# Tuning a minibinder against a Moorena RNase H domain

An arginine sits on one helix of this target, a positive charge beside a patch of phenylalanine, methionine and isoleucine. The target is an RNase H type-1 domain-containing protein from Moorena, and its partner is a 91-residue helical minibinder.

Target sequence: MTDKSNNLAIIHFDGVSKKRTNQSACAAIIQYQGEVYPVSQYLGFTTQNQTEYMGLILGLQKTLKLGAKQAKIYGDCEVVINQLHGDYMVKNNNLVTFHTRAKTLLDKLDFYELIWINKTQNLEADQLANDCIDLEKSQK

Starting binder: SPTEEDKEEFVNYARGMVILALLSEIPATPVIGEFENRVRSLKEQGLPKDFLEEAIKKVKEILADNKRKGAPEEKLEIVRKFIEILKKFAQ

Here is the predicted structure of the unmutated complex.
Amino acid sequence: MTDKSNNLAIIHFDGVSKKRTNQSACAAIIQYQGEVYPVSQYLGFTTQNQTEYMGLILGLQKTLKLGAKQAKIYGDCEVVINQLHGDYMVKNNNLVTFHTRAKTLLDKLDFYELIWINKTQNLEADQLANDCIDLEKSQK
Amino acid sequence: SPTEEDKEEFVNYARGMVILALLSEIPATPVIGEFENRVRSLKEQGLPKDFLEEAIKKVKEILADNKRKGAPEEKLEIVRKFIEILKKFAQ
Repeated sequence: MTDKSNNLAIIHFDGVSKKRTNQSACAAIIQYQGEVYPVSQYLGFTTQNQTEYMGLILGLQKTLKLGAKQAKIYGDCEVVINQLHGDYMVKNNNLVTFHTRAKTLLDKLDFYELIWINKTQNLEADQLANDCIDLEKSQK
Repeated sequence: SPTEEDKEEFVNYARGMVILALLSEIPATPVIGEFENRVRSLKEQGLPKDFLEEAIKKVKEILADNKRKGAPEEKLEIVRKFIEILKKFAQ
């Protein structure tokens, strides 16, 4: 990592939506300037795509608050990644505001890459989201 | 004609928008505005009244849960604005 990459954040985001139990949580893990910042939030019930967008938004908010100007962003949701690349039209108007919100945050960075990865490469973010659901269940 | 799946989709949209607006560090006003514009457009396309009524019920559940958990008044007011919009178009 170079001195210029001190402005570079590495973000892994995920969302877990369990329709059978009506439980969802989103999470992101931000690596920046040698530190690791896990963030997560229980959402109640949200759809899978809403939950994934919220994981990205949560991660971006933290990244910007930390002062990062550049990010490499990894997620395992093909729909979210491709919609943000412009490769998919946001045909479902029910996701437009989520998409626009994510784009607004991305546009505050000087540079970003959105990279689609396999689920097996995103296990830490997935575990953080599942831990968030498990914590909510233990407090009921 | 509208289906139960179409109703579920609208209700999930409304719930998701409320939760997005409550997400910390993001001003709620643009999300509320986008929601109102979307509901207006759907109403013009024939959005059924019972979809709006079911969404009101579910968003009131979000309001009640946030009250029970001691959410700040600012967040409760955000949820109430979504309910007001839904009621406006359900009339």

All structures and outcomes here are computed, with nothing measured in the lab. Each candidate modifies the running best, and its changes carry forward only if it ranks higher. Residues belong to the binder unless marked as the target's.

## 1. L23M/R38A/K69R

Q: Before I order L23M/R38A/K69R, does it hurt binding?

A: Yes, predicted binding suffers badly. Met23 adds target Leu58 to the existing Ile57 contact, but Ala38 gives up target Asn93 and Asn94, and Arg69 loses the lysine's salt bridge to target Glu136. The polar losses may outweigh the extra packing.

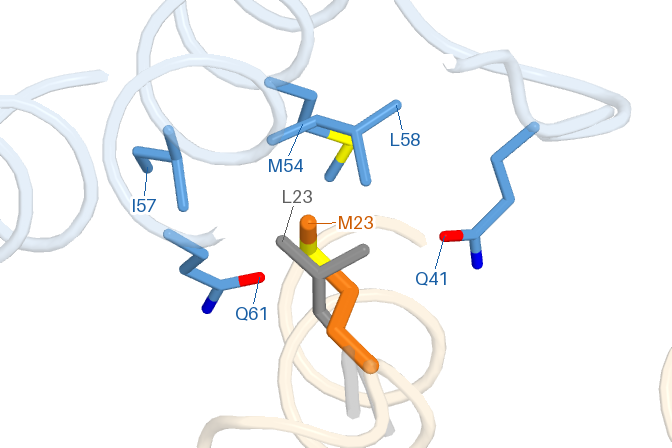
L23M, with the old side chain gray, the new one orange, and target residues including Ile57 and Leu58 blue. Each close-up shows one of several predicted models, with close polar atoms joined by dashes; the description keeps to bonds found in a majority of the models.

## 2. G16V/L20W

Q: What verdict would you give G16V/L20W?

A: Very unfavourable; predicted binding drops sharply. Gly16 lies close to target Phe98, and Leu20 rests against target Thr97 and Phe98. The variant cannot be placed reliably, so crowding by the larger side chains is only an inference.

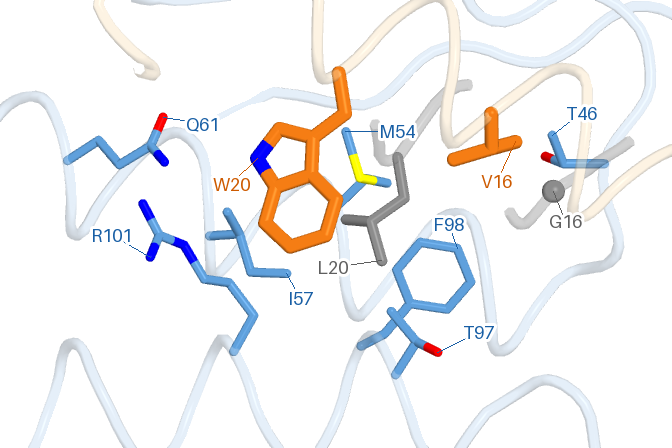
G16V/L20W near target Met54, Thr97 and Phe98.

## 3. M17L/L20W/I26Y

Q: Is M17L/L20W/I26Y an upgrade over the running best?

A: No, it is a large predicted downgrade. Met17 and Leu20 originally share target Thr97, while loop residue Ile26 meets target Ile57, Gln61 and Arg101. No dependable binding arrangement emerges. Trp20 is again a suspect, though not isolated.

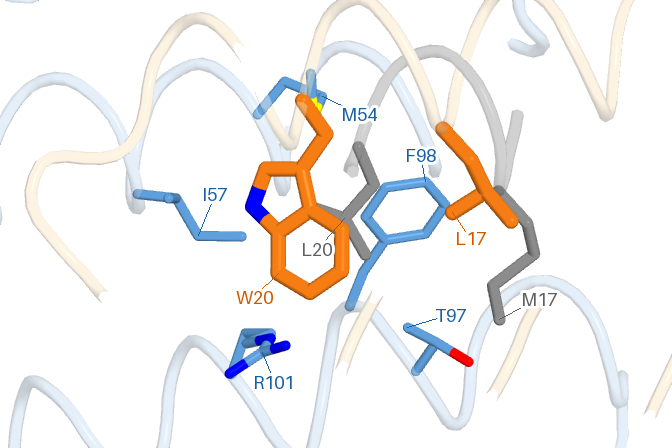
M17L/L20W near target Thr97 and Phe98.

## 4. E8R/E34K

Q: Is E8R/E34K worth synthesizing for tighter binding?

A: No, it is predicted to bind far worse. Glu8 pairs with target Lys19, and Glu34 leans on target Thr97. Reversing both charges could repel the site's basic residues, but the variant's placement is too uncertain to tell.

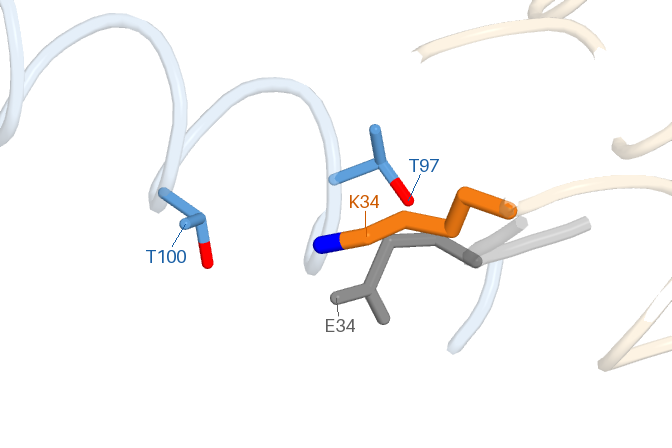
E34K near target Thr97 and Thr100.

## 5. I19A/L23Y/I26E

Q: Does I19A/L23Y/I26E weaken binding?

A: No, it strengthens predicted binding. On helix 1, Ala19 largely withdraws from target Leu43 and Met54, while Tyr23 trades target Ile57 for Gln41 and Leu43. Glu26 replaces isoleucine's packing with a salt bridge to target Arg101, a plausible source of the gain. All three changes carry forward.

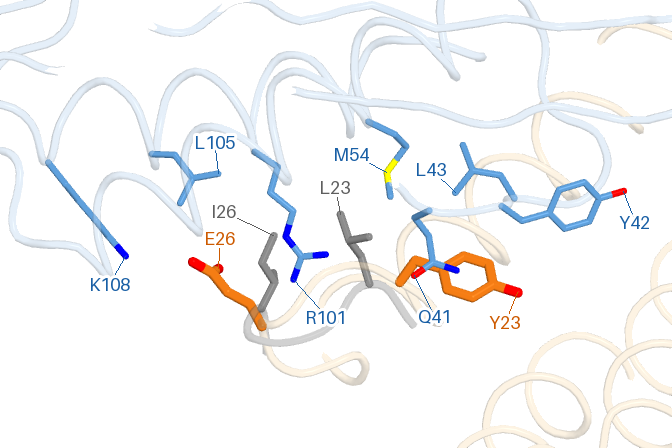
L23Y/I26E near target Gln41, Leu43 and Arg101.

## 6. E8W/Y13Q/A19L

Q: Before E8W/Y13Q/A19L goes on the order sheet, does it hurt binding?

A: Yes, modelled binding suffers greatly. Trp8 cannot form the salt bridge to target Lys19, and Gln13 stays against target Asn94 but loses a backbone hydrogen bond there. Leu19's contact with target Thr46 apparently cannot compensate.

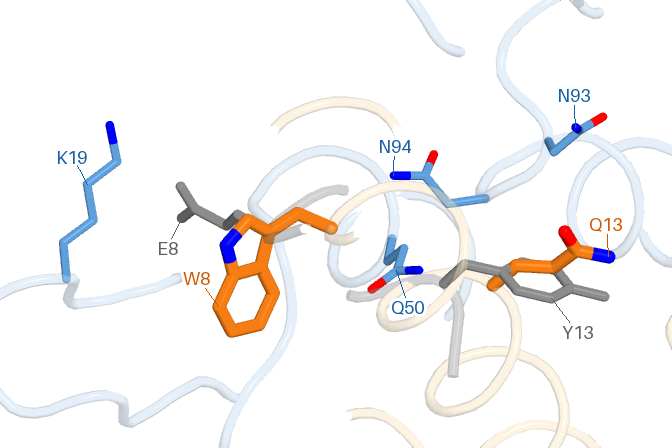
E8W/Y13Q near target Lys19, Asn93 and Asn94.

## 7. E9L/R15V/G16K

Q: What is the verdict on E9L/R15V/G16K?

A: Unfavourable; computed binding falls steeply. In the running best, Glu9 skims target Asn92 to Asn94, Arg15 lies against target Phe45, and Gly16 grazes target Phe98. Lysine may not fit where glycine does, although there is no trustworthy complex to confirm it.

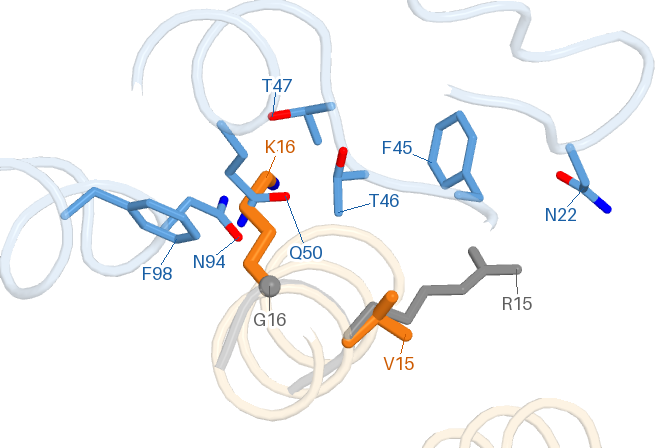
R15V/G16K laid onto the earlier design's pose, near target Phe45, Gln50 and Phe98.

## 8. E8D/K69I

Q: Does E8D/K69I improve on the running best?

A: No, it is a predicted downgrade. The salt bridges to target Lys19 and Glu136 both disappear. Asp8 keeps its charge but seems too short to reach, while Ile69 has no charge to offer.

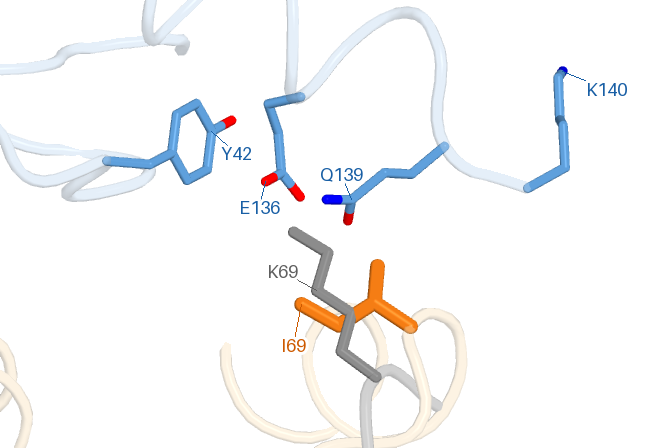
K69I near target Tyr42 and Glu136.

## 9. E9Y/E25N

Q: Is E9Y/E25N worth making if I want tighter binding?

A: No, it is expected to bind worse. Tyr9 gains hydrogen bonds to target Asn92 and the Asn93 backbone. Neutral Asn25 keeps target Gln61 but loses the salt bridge to target Lys65, and Glu8's bridge also goes. Those charge pairs may be worth more than the new bonds.

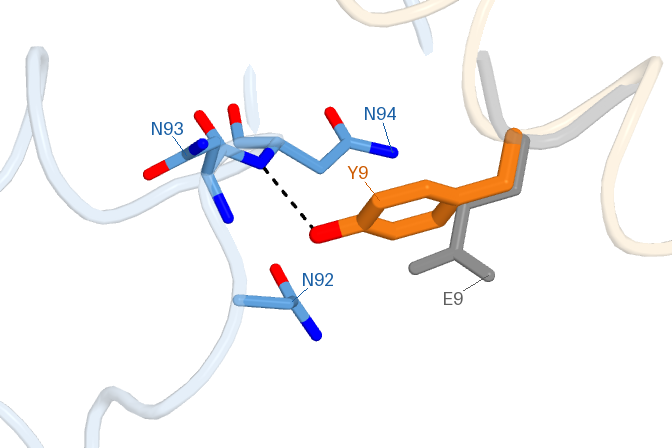
E9Y near target Asn92, Asn93 and Asn94.

## 10. E9L/E34L

Q: Does E9L/E34L weaken binding?

A: Yes, greatly, in the prediction. Leu9 makes a backbone hydrogen bond with target Asn94, but Tyr13 loses its own. On helix 2, Leu34 drops glutamate's hydrogen bond and packing with target Thr97. Two leucines may suit this polar surface poorly.

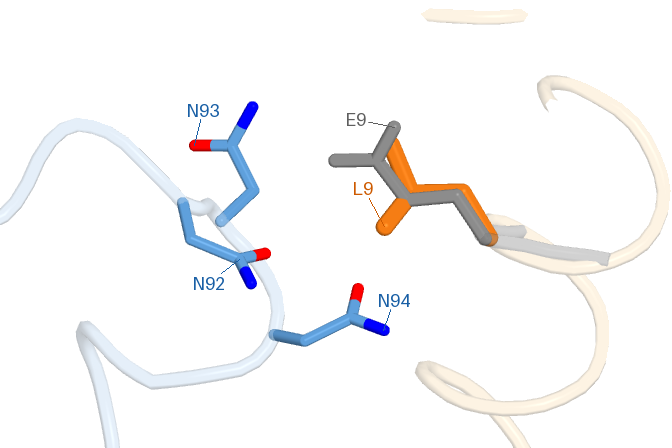
E9L near target Asn92, Asn93 and Asn94.

## 11. Y13N/E34Q/R38W

Q: Before I order Y13N/E34Q/R38W, will binding suffer?

A: Yes, predicted binding declines. Gln34 preserves the contacts with target Thr97, but Asn13 loses the backbone hydrogen bond to target Asn94, and Trp38 swaps a hydrogen bond to target Asn93 for packing. The cost cannot be assigned to one change.

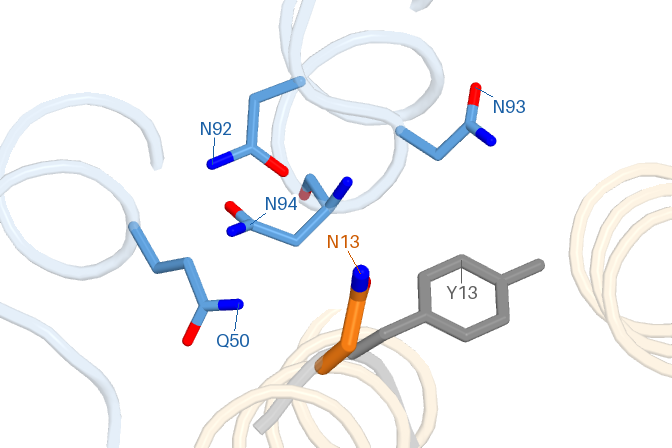
Y13N near target Asn93 and Asn94.

## 12. R15Q/K60E

Q: How would you judge R15Q/K60E?

A: Neutral; computed binding is about flat. Gln15 only brushes target Phe45, where arginine lies against the ring, suggesting that this contact is dispensable. Position 60, on helix 3, has no lasting target contact with either side chain.

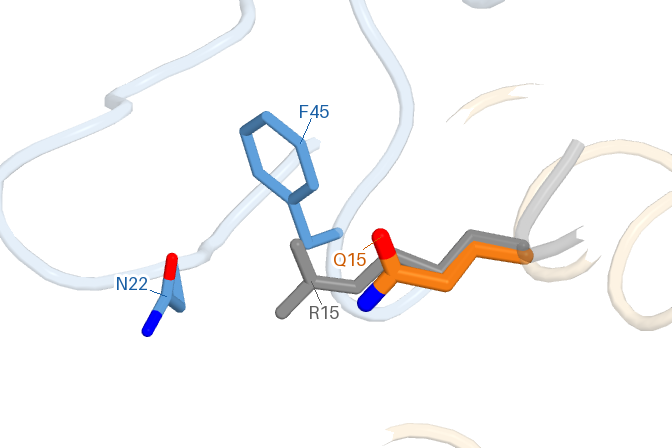
R15Q near target Asn22 and Phe45.

## 13. E9L/K69N

Q: Is E9L/K69N an upgrade?

A: No, it is a modelled downgrade. Leu9 settles against target Asn92, but Asn69 loses the salt bridge to target Glu136, and Glu8 parts from target Lys19. The same two bridges vanish in candidate 8, which hints that they matter.

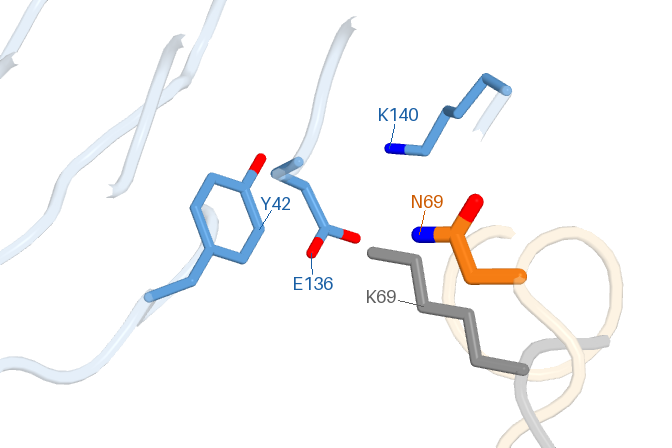
K69N near target Glu136 and Lys140.

## 14. Y23L/S24I

Q: Is Y23L/S24I worth synthesizing?

A: Yes, likely; predicted binding improves. Where tyrosine meets target Gln41 and Leu43, the restored Leu23 nestles among target Gln41, Met54, Ile57 and Leu58, with a backbone hydrogen bond to target Gln61. Ile24 loses serine's hydrogen bond to target Arg101 and makes little contact. A better hydrophobic fit may explain the pair's gain, and both changes carry forward.

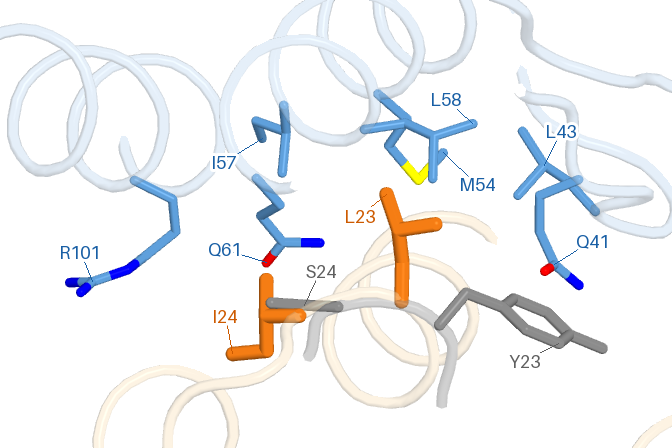
Y23L/S24I near target Met54, Ile57, Leu58 and Gln61.

## 15. L23I/E34D/R38N

Q: Does L23I/E34D/R38N weaken binding?

A: No, predicted binding looks largely unaffected. Ile23 keeps target Gln41, Met54 and Gln61 while releasing Ile57 and Leu58. Asp34 retains the hydrogen bond to target Thr97, and Asn38 loses the one to target Asn94. The conservative swaps at 23 and 34 seem to preserve enough.

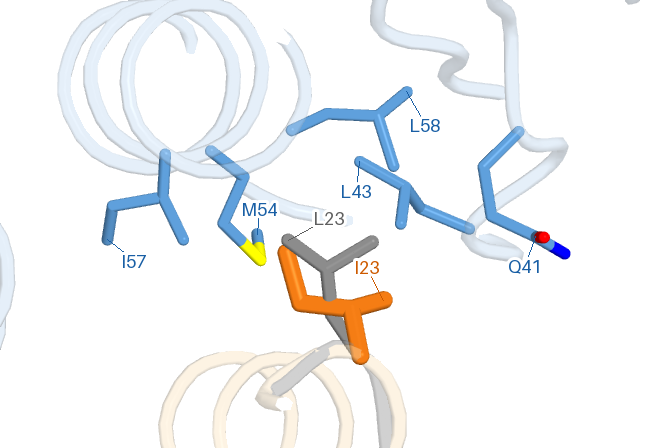
L23I near target Gln41, Met54 and Ile57.

## 16. L20S/K69P

Q: Before I order L20S/K69P, does it hurt binding?

A: Yes, computed binding suffers severely. Leu20 touches target Met54, Thr97, Phe98 and Arg101, of which small, polar Ser20 keeps only Phe98. Pro69 loses the salt bridge to target Glu136 and may distort helix 3. Either change could be costly.

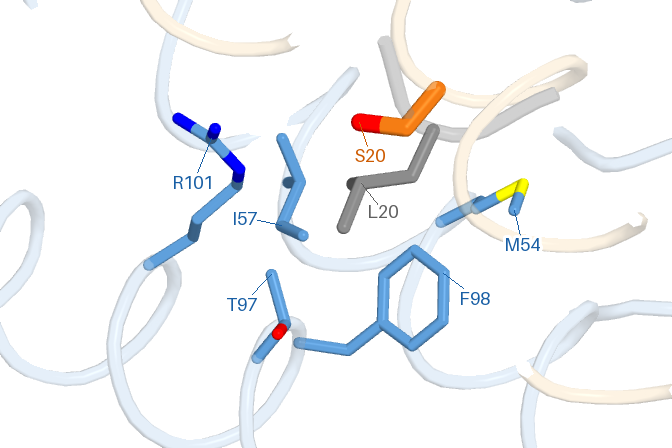
L20S near target Met54, Thr97, Phe98 and Arg101.

## 17. R38Y/S41E

Q: What verdict does R38Y/S41E get?

A: Neutral; predicted binding holds about level. Tyr38 keeps arginine's contact with target Asn93 without its hydrogen bond to target Asn94, so that bond appears optional. Neither Ser41 nor Glu41 engages the target steadily.

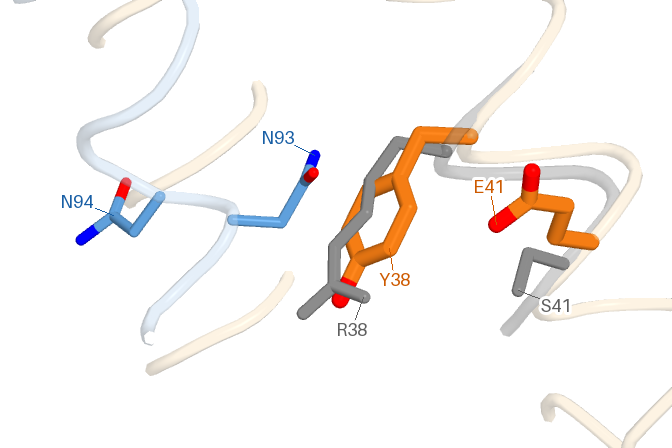
R38Y/S41E with target Asn93 and Asn94.

## What this target wants

The overall best is candidate 14, which differs from the start by I19A/S24I/I26E. It ranks far higher than the start, with a confidently predicted interface.

Final binder: SPTEEDKEEFVNYARGMVALALLIEEPATPVIGEFENRVRSLKEQGLPKDFLEEAIKKVKEILADNKRKGAPEEKLEIVRKFIEILKKFAQ

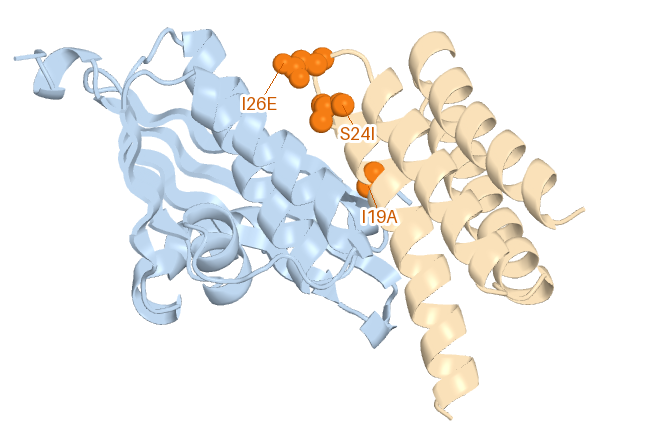
The final complex, with the target pale blue, the binder pale orange, and side chains that differ from the start as orange spheres.

The predictions favour an aliphatic centre on helix 1: Leu20 against target Met54 and Phe98, and leucine or isoleucine at 23 beside target Met54. Small Gly16 and Ala19 accompany them in the best design.

Around that centre, they favour complementary charges: Glu8 for target Lys19, Glu25 for target Lys65, Glu26 for target Arg101 and Lys108, and Lys69 for target Glu136. Glutamate or aspartate at 34 supplies a hydrogen bond to target Thr97, and Tyr13 covers target Asn94. Positions 15 and 38 tolerate some variation.

The predictions disfavour bulk at 16, tryptophan or serine at 20, leucine or lysine at 34, and changes that break the salt bridges. Because every candidate combines changes, each single-position preference remains an inference.